Client: The target is 7,8-dihydroneopterin aldolase from an Actinomycetes bacterium: MSDQIIINSFRVMASVGVLDEERTRLQPLVIDATVDVDGEKSGASDNLEDTLNYAALVEAIDAIVQERHHDLLEALADEIARASLNLDARVSRAEVVVTKVRPPIGFDVDSVAVRRSLSR

The starting design is a 69-residue minibinder: MSAASAAGSREHRRILHRIWKDTIGDDPDAYTEEEVLEILEEELEDYPGVDRENIREDFMDQWRFFRDR

Predicted structure:
Amino acid sequence: MSDQIIINSFRVMASVGVLDEERTRLQPLVIDATVDVDGEKSGASDNLEDTLNYAALVEAIDAIVQERHHDLLEALADEIARASLNLDARVSRAEVVVTKVRPPIGFDVDSVAVRRSLSR
Amino acid sequence: MSAASAAGSREHRRILHRIWKDTIGDDPDAYTEEEVLEILEEELEDYPGVDRENIREDFMDQWRFFRDR
Repeated sequence: MSDQIIINSFRVMASVGVLDEERTRLQPLVIDATVDVDGEKSGASDNLEDTLNYAALVEAIDAIVQERHHDLLEALADEIARASLNLDARVSRAEVVVTKVRPPIGFDVDSVAVRRSLSR
Repeated sequence: MSAASAAGSREHRRILHRIWKDTIGDDPDAYTEEEVLEILEEELEDYPGVDRENIREDFMDQWRFFRDR
């Protein structure tokens, strides 16, 4: 049995991108994460030790975002997905979407995003 | 240089986050732009080594991002 833990629309200010303005200023990102977890023990036992700590997941994502500048959204998403898989041995899959809500391109686009999915 | 400012950039982000959490982060909608600027400038007095203008720009951008969402 596999449950999903879902982090919806985690808003952060991040240093990301290759443009000069992206290297000197923070920009708004929205991060969505879905983690597949073996939930058989936690659903049956109601024990905290038997489930994924979603607060720890959010803290891990925030730490990755805040630690350094990332040139590519893909690299940031990959790092988050890998950290999500490594958070707990029971995690079998992580899907991460990183969205630039104010993409610095010369067209009228609401947002640009990268989706990265990793499995064990 | 980019490598040298990585440490400064981390400190920049830490200071911005700390001020945010300690002041307006719980309810950014409760403040006007003038109030946010006053709070930020007062807090920045505790951090004399930072690039105040750069912190200000990012803090105000963060406030605008969070107040509407």

Where does it sit?

Consultant: Its first and third helices meet a target surface that includes strand residues R11, M13 and P28, loop residues R25, L26 and R102, and helical residues Q66 and E67. All structures and outcomes here are computed predictions, with no binding measurements behind them.

Client: What about I55A with F65L, both in helix 3? I55 has no lasting target contact, while F65 lies against target R11, M13, P28, L29 and V101.

Consultant: Predicted binding is weaker, so the start remains the current lead. L65 reaches only target P28, suggesting that leucine covers this largely nonpolar patch poorly, though I55A may contribute. Elsewhere, binder H17 and F66 gain contacts, while binder R10 loses its salt bridge to target E67.

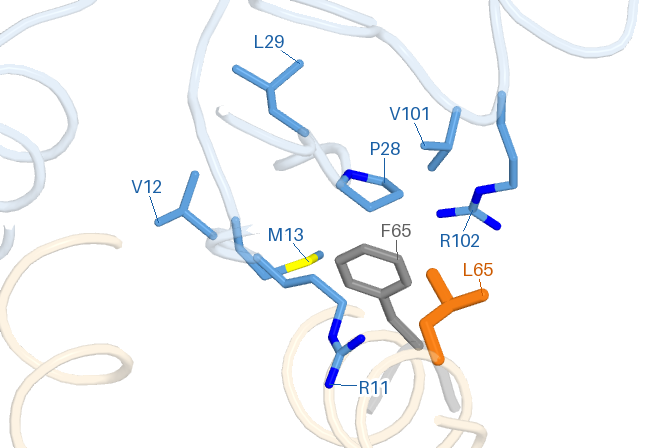
F65L near target R11, M13 and P28, with the old side chain gray, the new one orange and target residues blue. In every panel, a dashed line is a polar contact in that particular model; the text counts only contacts that most of the models share.

Client: And R10K, E57G and F65V? R10 pairs with target E67, E57 with target R25, and F65 covers that patch.

Consultant: The predicted loss is large, and the binder has no reliable placement. Valine is much smaller than phenylalanine and glycine can loosen a helix, but the causes cannot be separated.

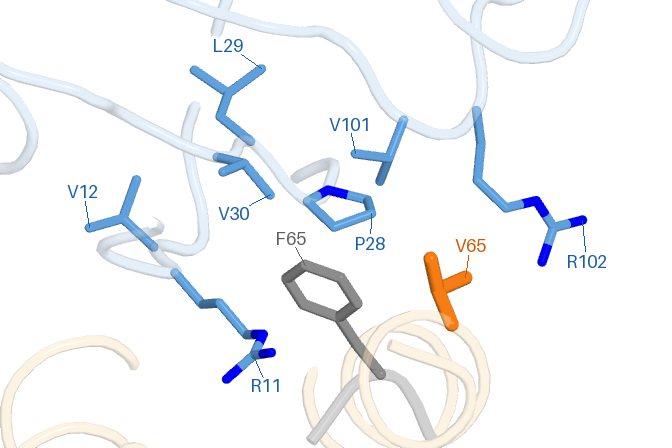
F65V beside target R11, P28 and V101.

Client: How do R13Y, D61Y and F66E fare? R13, in helix 1, touches target L26 and R68 and hydrogen-bonds to the backbone of target Q66 and E67. D61 pairs with target R25 and R102, and F66 meets target R11.

Consultant: They are predicted to destabilize the complex severely, leaving its geometry uncertain. Tyrosine lacks the charge of either residue it replaces, which may matter.

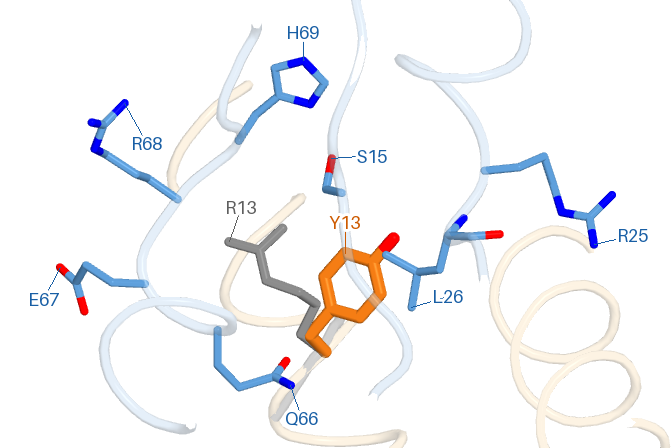
R13Y, overlaid on the earlier pose, near target L26, Q66 and E67.

Client: Suppose R10K comes with R13G? Both arginines engage target E67.

Consultant: The predicted effect is strongly negative, with no trustworthy arrangement. Glycine removes the side chain that reaches the target backbone, a plausible but unisolated cause.

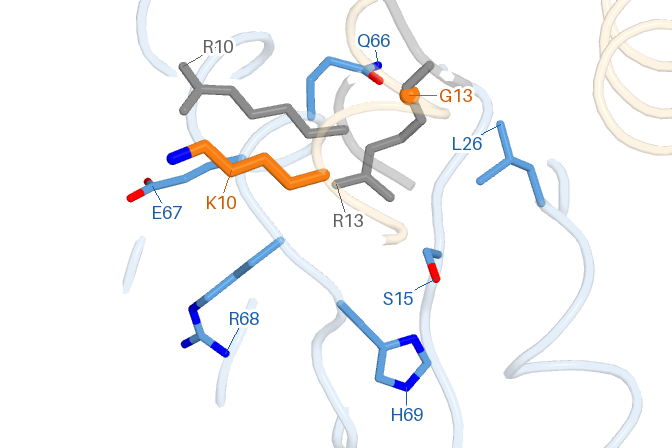
R13G and R10K near target Q66, E67 and R68.

Client: What of I15V, D29N and F65L? I15 in helix 1 and D29 in a loop make no consistent target contact, whereas F65 covers the patch around target P28.

Consultant: This variant is predicted to be very damaging, and its docking is unresolved. F65L does less harm alongside I55A, so the other edits may add to the loss, perhaps through the binder's fold.

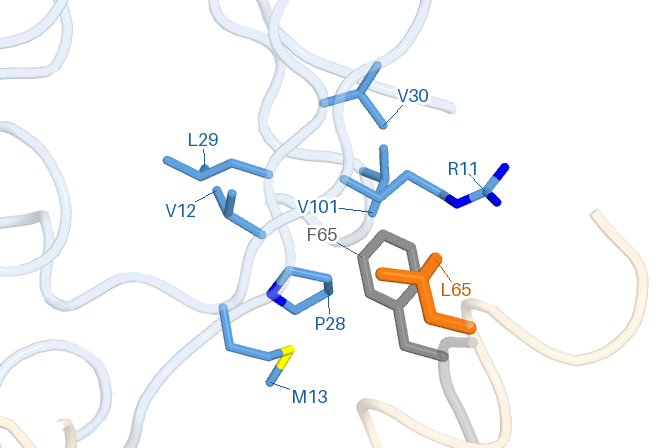
F65L near target M13, P28 and V30.

Client: What does H17R do alone? H17, in helix 1, has no regular partner on the target.

Consultant: It is predicted to be advantageous and becomes the current lead. R17 forms a salt bridge with target D62 and rests against target Q66. Arginine's reach and dependable positive charge probably suit this acidic spot.

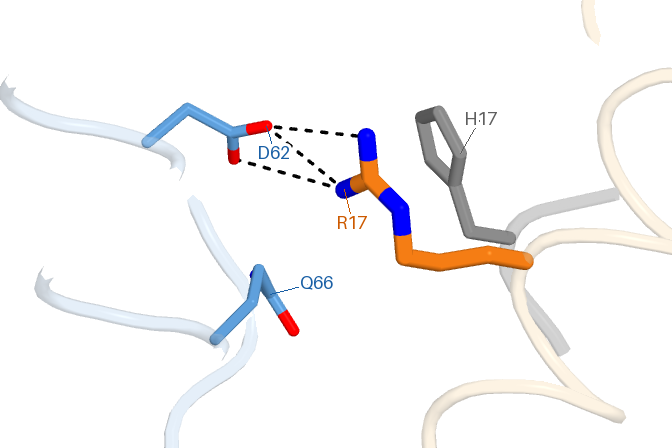
H17R with target D62 and Q66.

Client: With that lead, what about R13A and L16I? R13 bonds to the target backbone at Q66 and E67, and L16, also in helix 1, grazes target L26.

Consultant: Predicted binding is much weaker. A13 keeps only target L26, which I16 still just brushes. Contacts shift along helix 1, and binder R10 loses its bridge to target E67. Alanine's inability to replace arginine's hydrogen bonds is a likely factor.

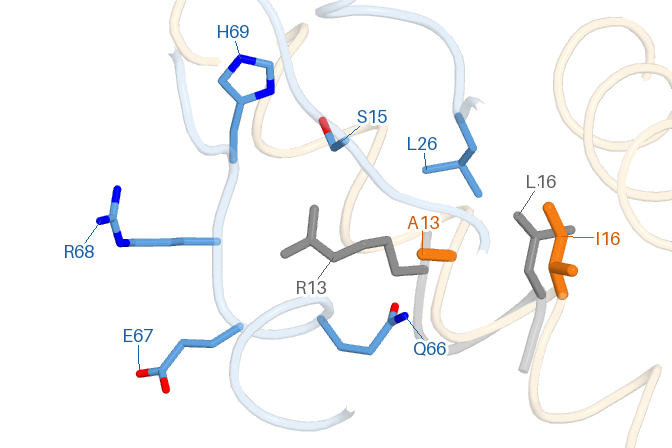
R13A and L16I near target L26, Q66 and E67.

Client: And S5D, L16F and F65L? S5, in helix 1, hydrogen-bonds to the backbone of target R23 and T24. L16 skims target L26, and F65 covers its patch.

Consultant: A large loss is predicted, without a dependable pose. Giving up the serine hydroxyl and the ring at 65 could both hurt, and L16F cannot be judged here.

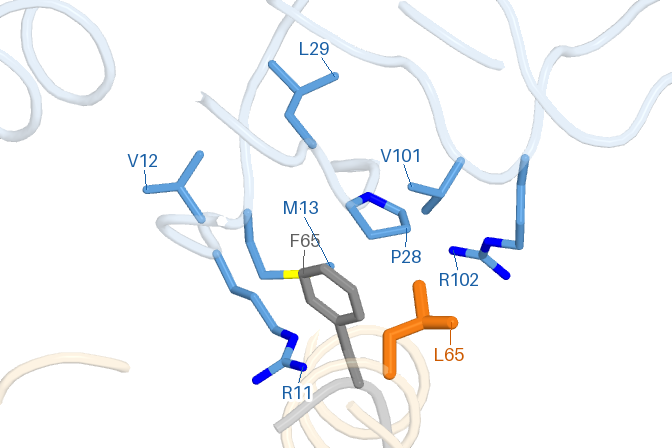
F65L, overlaid on the earlier pose, near target R11, M13 and P28.

Client: How about F65Y with F66N? Both phenylalanines lean on target R11, and F65 also meets target M13, P28 and V101.

Consultant: The pair is predicted to be highly damaging, and no clear complex emerges. Both edits add polarity, which may fit poorly against a mostly nonpolar surface.

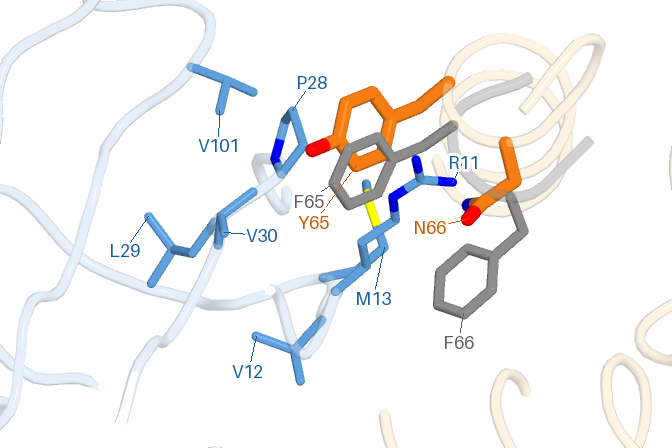
F65Y and F66N near target R11, V12 and P28.

Client: What happens with R10Y, D58E and R69K? R10 pairs with target E67. D58, in helix 3, pairs with target R25 and bonds to the backbone of target L26. The terminal R69 touches the like-charged target R11.

Consultant: The predicted effect is sharply negative, and the binder's position is uncertain. Glutamate may be too long for aspartate's bonding geometry, though either other edit could be responsible.

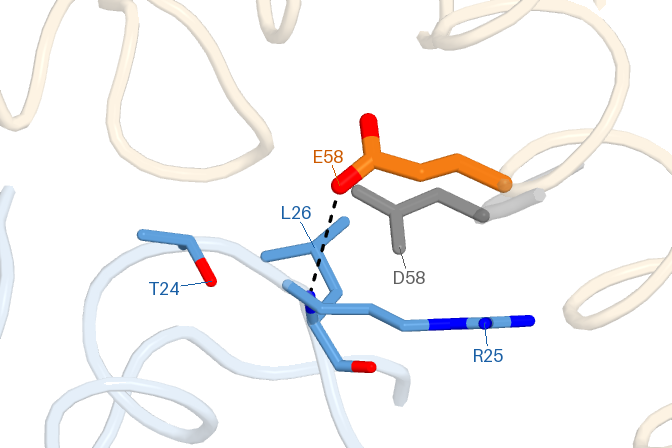
D58E beside target T24, R25 and L26.

Client: And F65I by itself, where the ring meets target R11, M13, P28 and V101?

Consultant: That edit is predicted to destabilize the complex greatly, leaving no credible pose. It isolates position 65, where hydrophobicity alone seems insufficient. A broad, flat ring probably fits better than a branched chain.

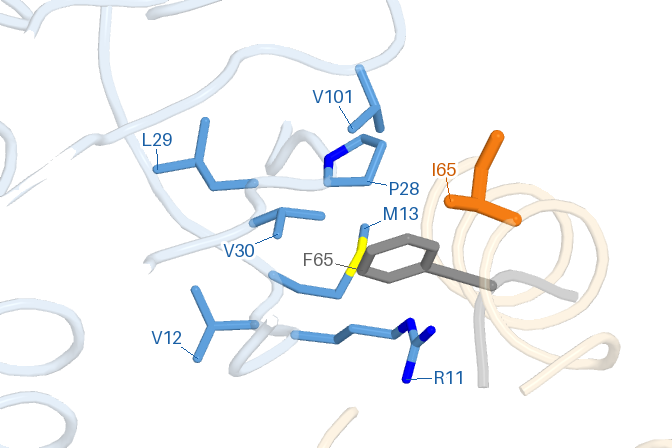
F65I near target R11, M13, P28 and V101.

Client: What about H12F with R13Y? H12, in helix 1, only brushes target L26, while R13 bonds to the target backbone.

Consultant: Predicted binding is far weaker, with placement unresolved. The rings plausibly offer no substitute for arginine's flexible reach and hydrogen-bond donors.

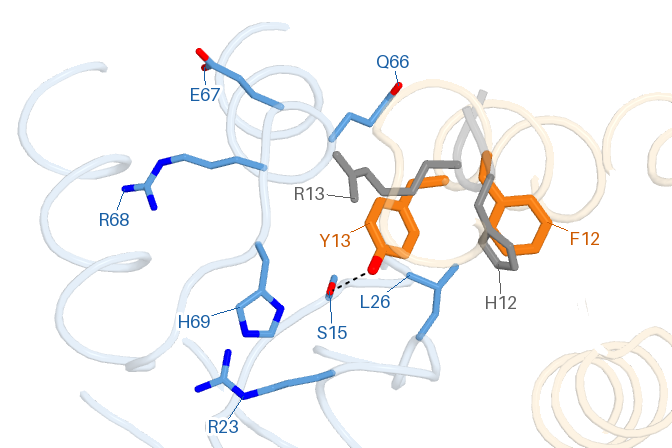
R13Y and H12F near target L26, Q66 and R68.

Client: And R10K, R13D and R69Y? The first two arginines engage target E67, and R69 sits against target R11.

Consultant: They bring a heavy predicted loss and no settled pose. Aspartate is short and cannot donate hydrogen bonds to backbone carbonyls, making R13D a suspect.

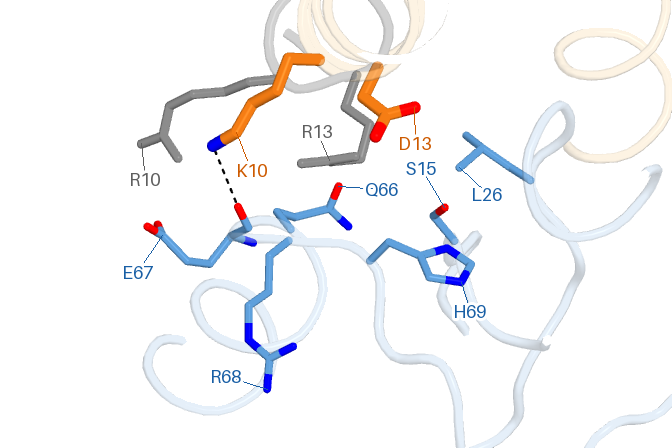
R13D and R10K near target Q66, E67 and R68.

Client: How do E57L and Q62A fare in helix 3? E57 lies along target R25 and forms a salt bridge with it, and Q62 touches target M13.

Consultant: They are predicted to stabilize the complex, and both enter the current lead. L57 gives up the bridge but keeps the packing and a backbone hydrogen bond to target R25, while A62 still meets target M13. The contacts don't explain the gain, although both new residues favor helices.

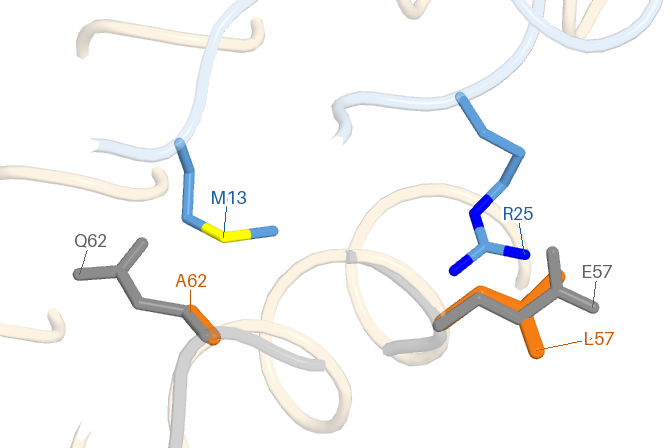
E57L and Q62A with target M13 and R25.

Client: What about R13K, D61R and F65L on that lead? R13 bonds to the target backbone, D61 pairs with target R25 and R102, and F65 meets target R11, M13 and P28.

Consultant: The combination is predicted to be severely damaging, and no pose is reliable. Arginine at 61 would face two positive target residues, so repulsion is plausible, alongside the lost ring and lysine's more limited hydrogen bonding.

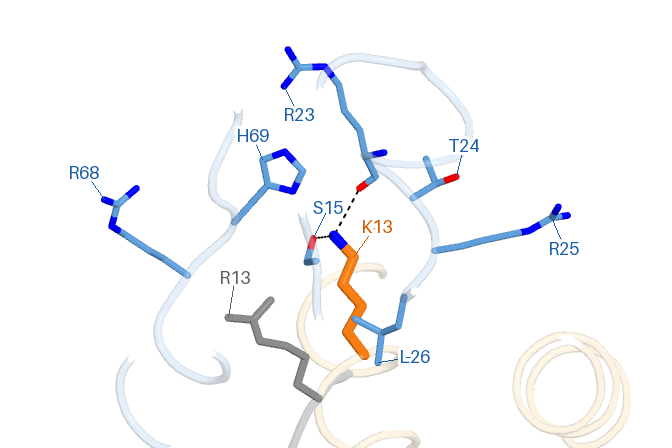
R13K near target L26, R68 and H69.

Client: And A6E, R10K and L16F in helix 1? A6 has no persistent contact, R10 pairs with target E67, and L16 grazes target L26.

Consultant: This is a predicted gain, and all three join the current lead. F16 nestles against target M13 and L26, while E6 skims target R68 and H69, and K10 only brushes target E67. Binder F65 trades target M13 for V30. The larger ring at 16 may fill nonpolar space, though no edit is isolated. The bridge from position 10 appears dispensable here.

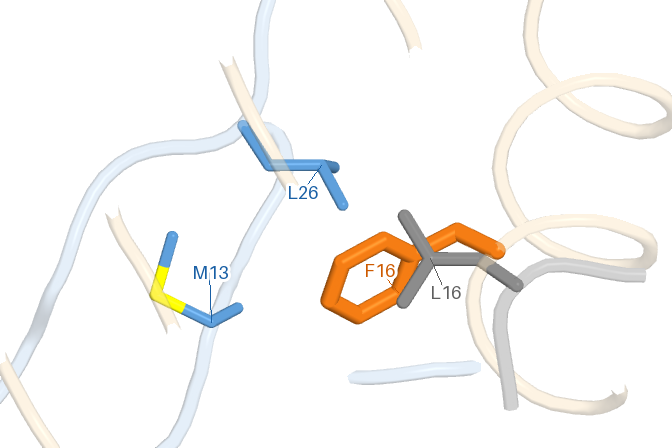
L16F with target M13 and L26.

Client: What of M1H with F16I? M1, at the binder's tip, touches target R23 and H69, and F16 lies against target M13 and L26.

Consultant: The predicted effect is negative, so the current lead stands. H1 holds no lasting contact, I16 merely grazes target L26, and binder F65 returns from target V30 to M13. This fits a preference for the ring at 16, but losing methionine could also matter.

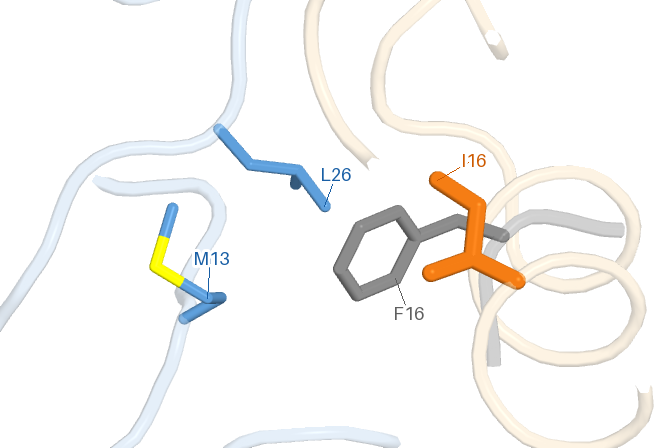
F16I with target M13 and L26.

Client: Which design comes out best?

Consultant: The one carrying A6E, R10K, L16F, H17R, E57L and Q62A, with a confidently modelled interface and much stronger predicted binding than the start: MSAASEAGSKEHRRIFRRIWKDTIGDDPDAYTEEEVLEILEEELEDYPGVDRENIRLDFMDAWRFFRDR

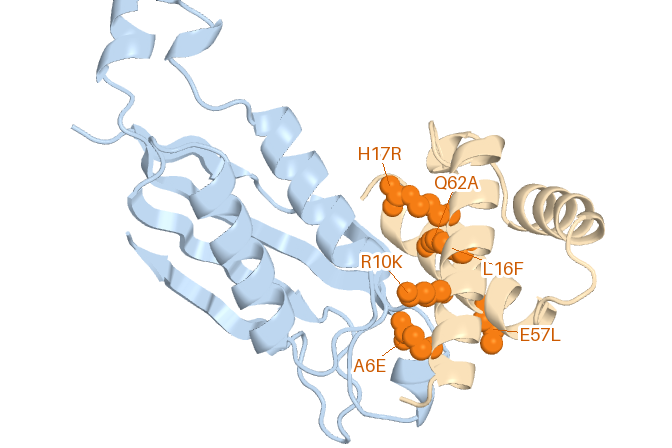
The final complex, with the target pale blue, the binder pale orange and side chains that differ from the start as orange spheres.

Client: So what does this target want from a binder?

Consultant: The predictions favor phenylalanine at binder position 65, against target R11, P28 and V30, and arginine at 17, pairing with target D62. Single edits support both.

The remaining evidence comes from combined edits. It favors arginine at 13 for the target backbone around Q66, aspartate at 58 and 61 for target R25 and R102, and phenylalanine at 16 for target M13 and L26 and at 66 for target R11. Leucine at 57 and alanine at 62 do well together, and the salt bridges from 10 and 57 seem optional.

The predictions argue against swapping F65 for an aliphatic residue, replacing R13, or putting positive charge opposite target R25 and R102.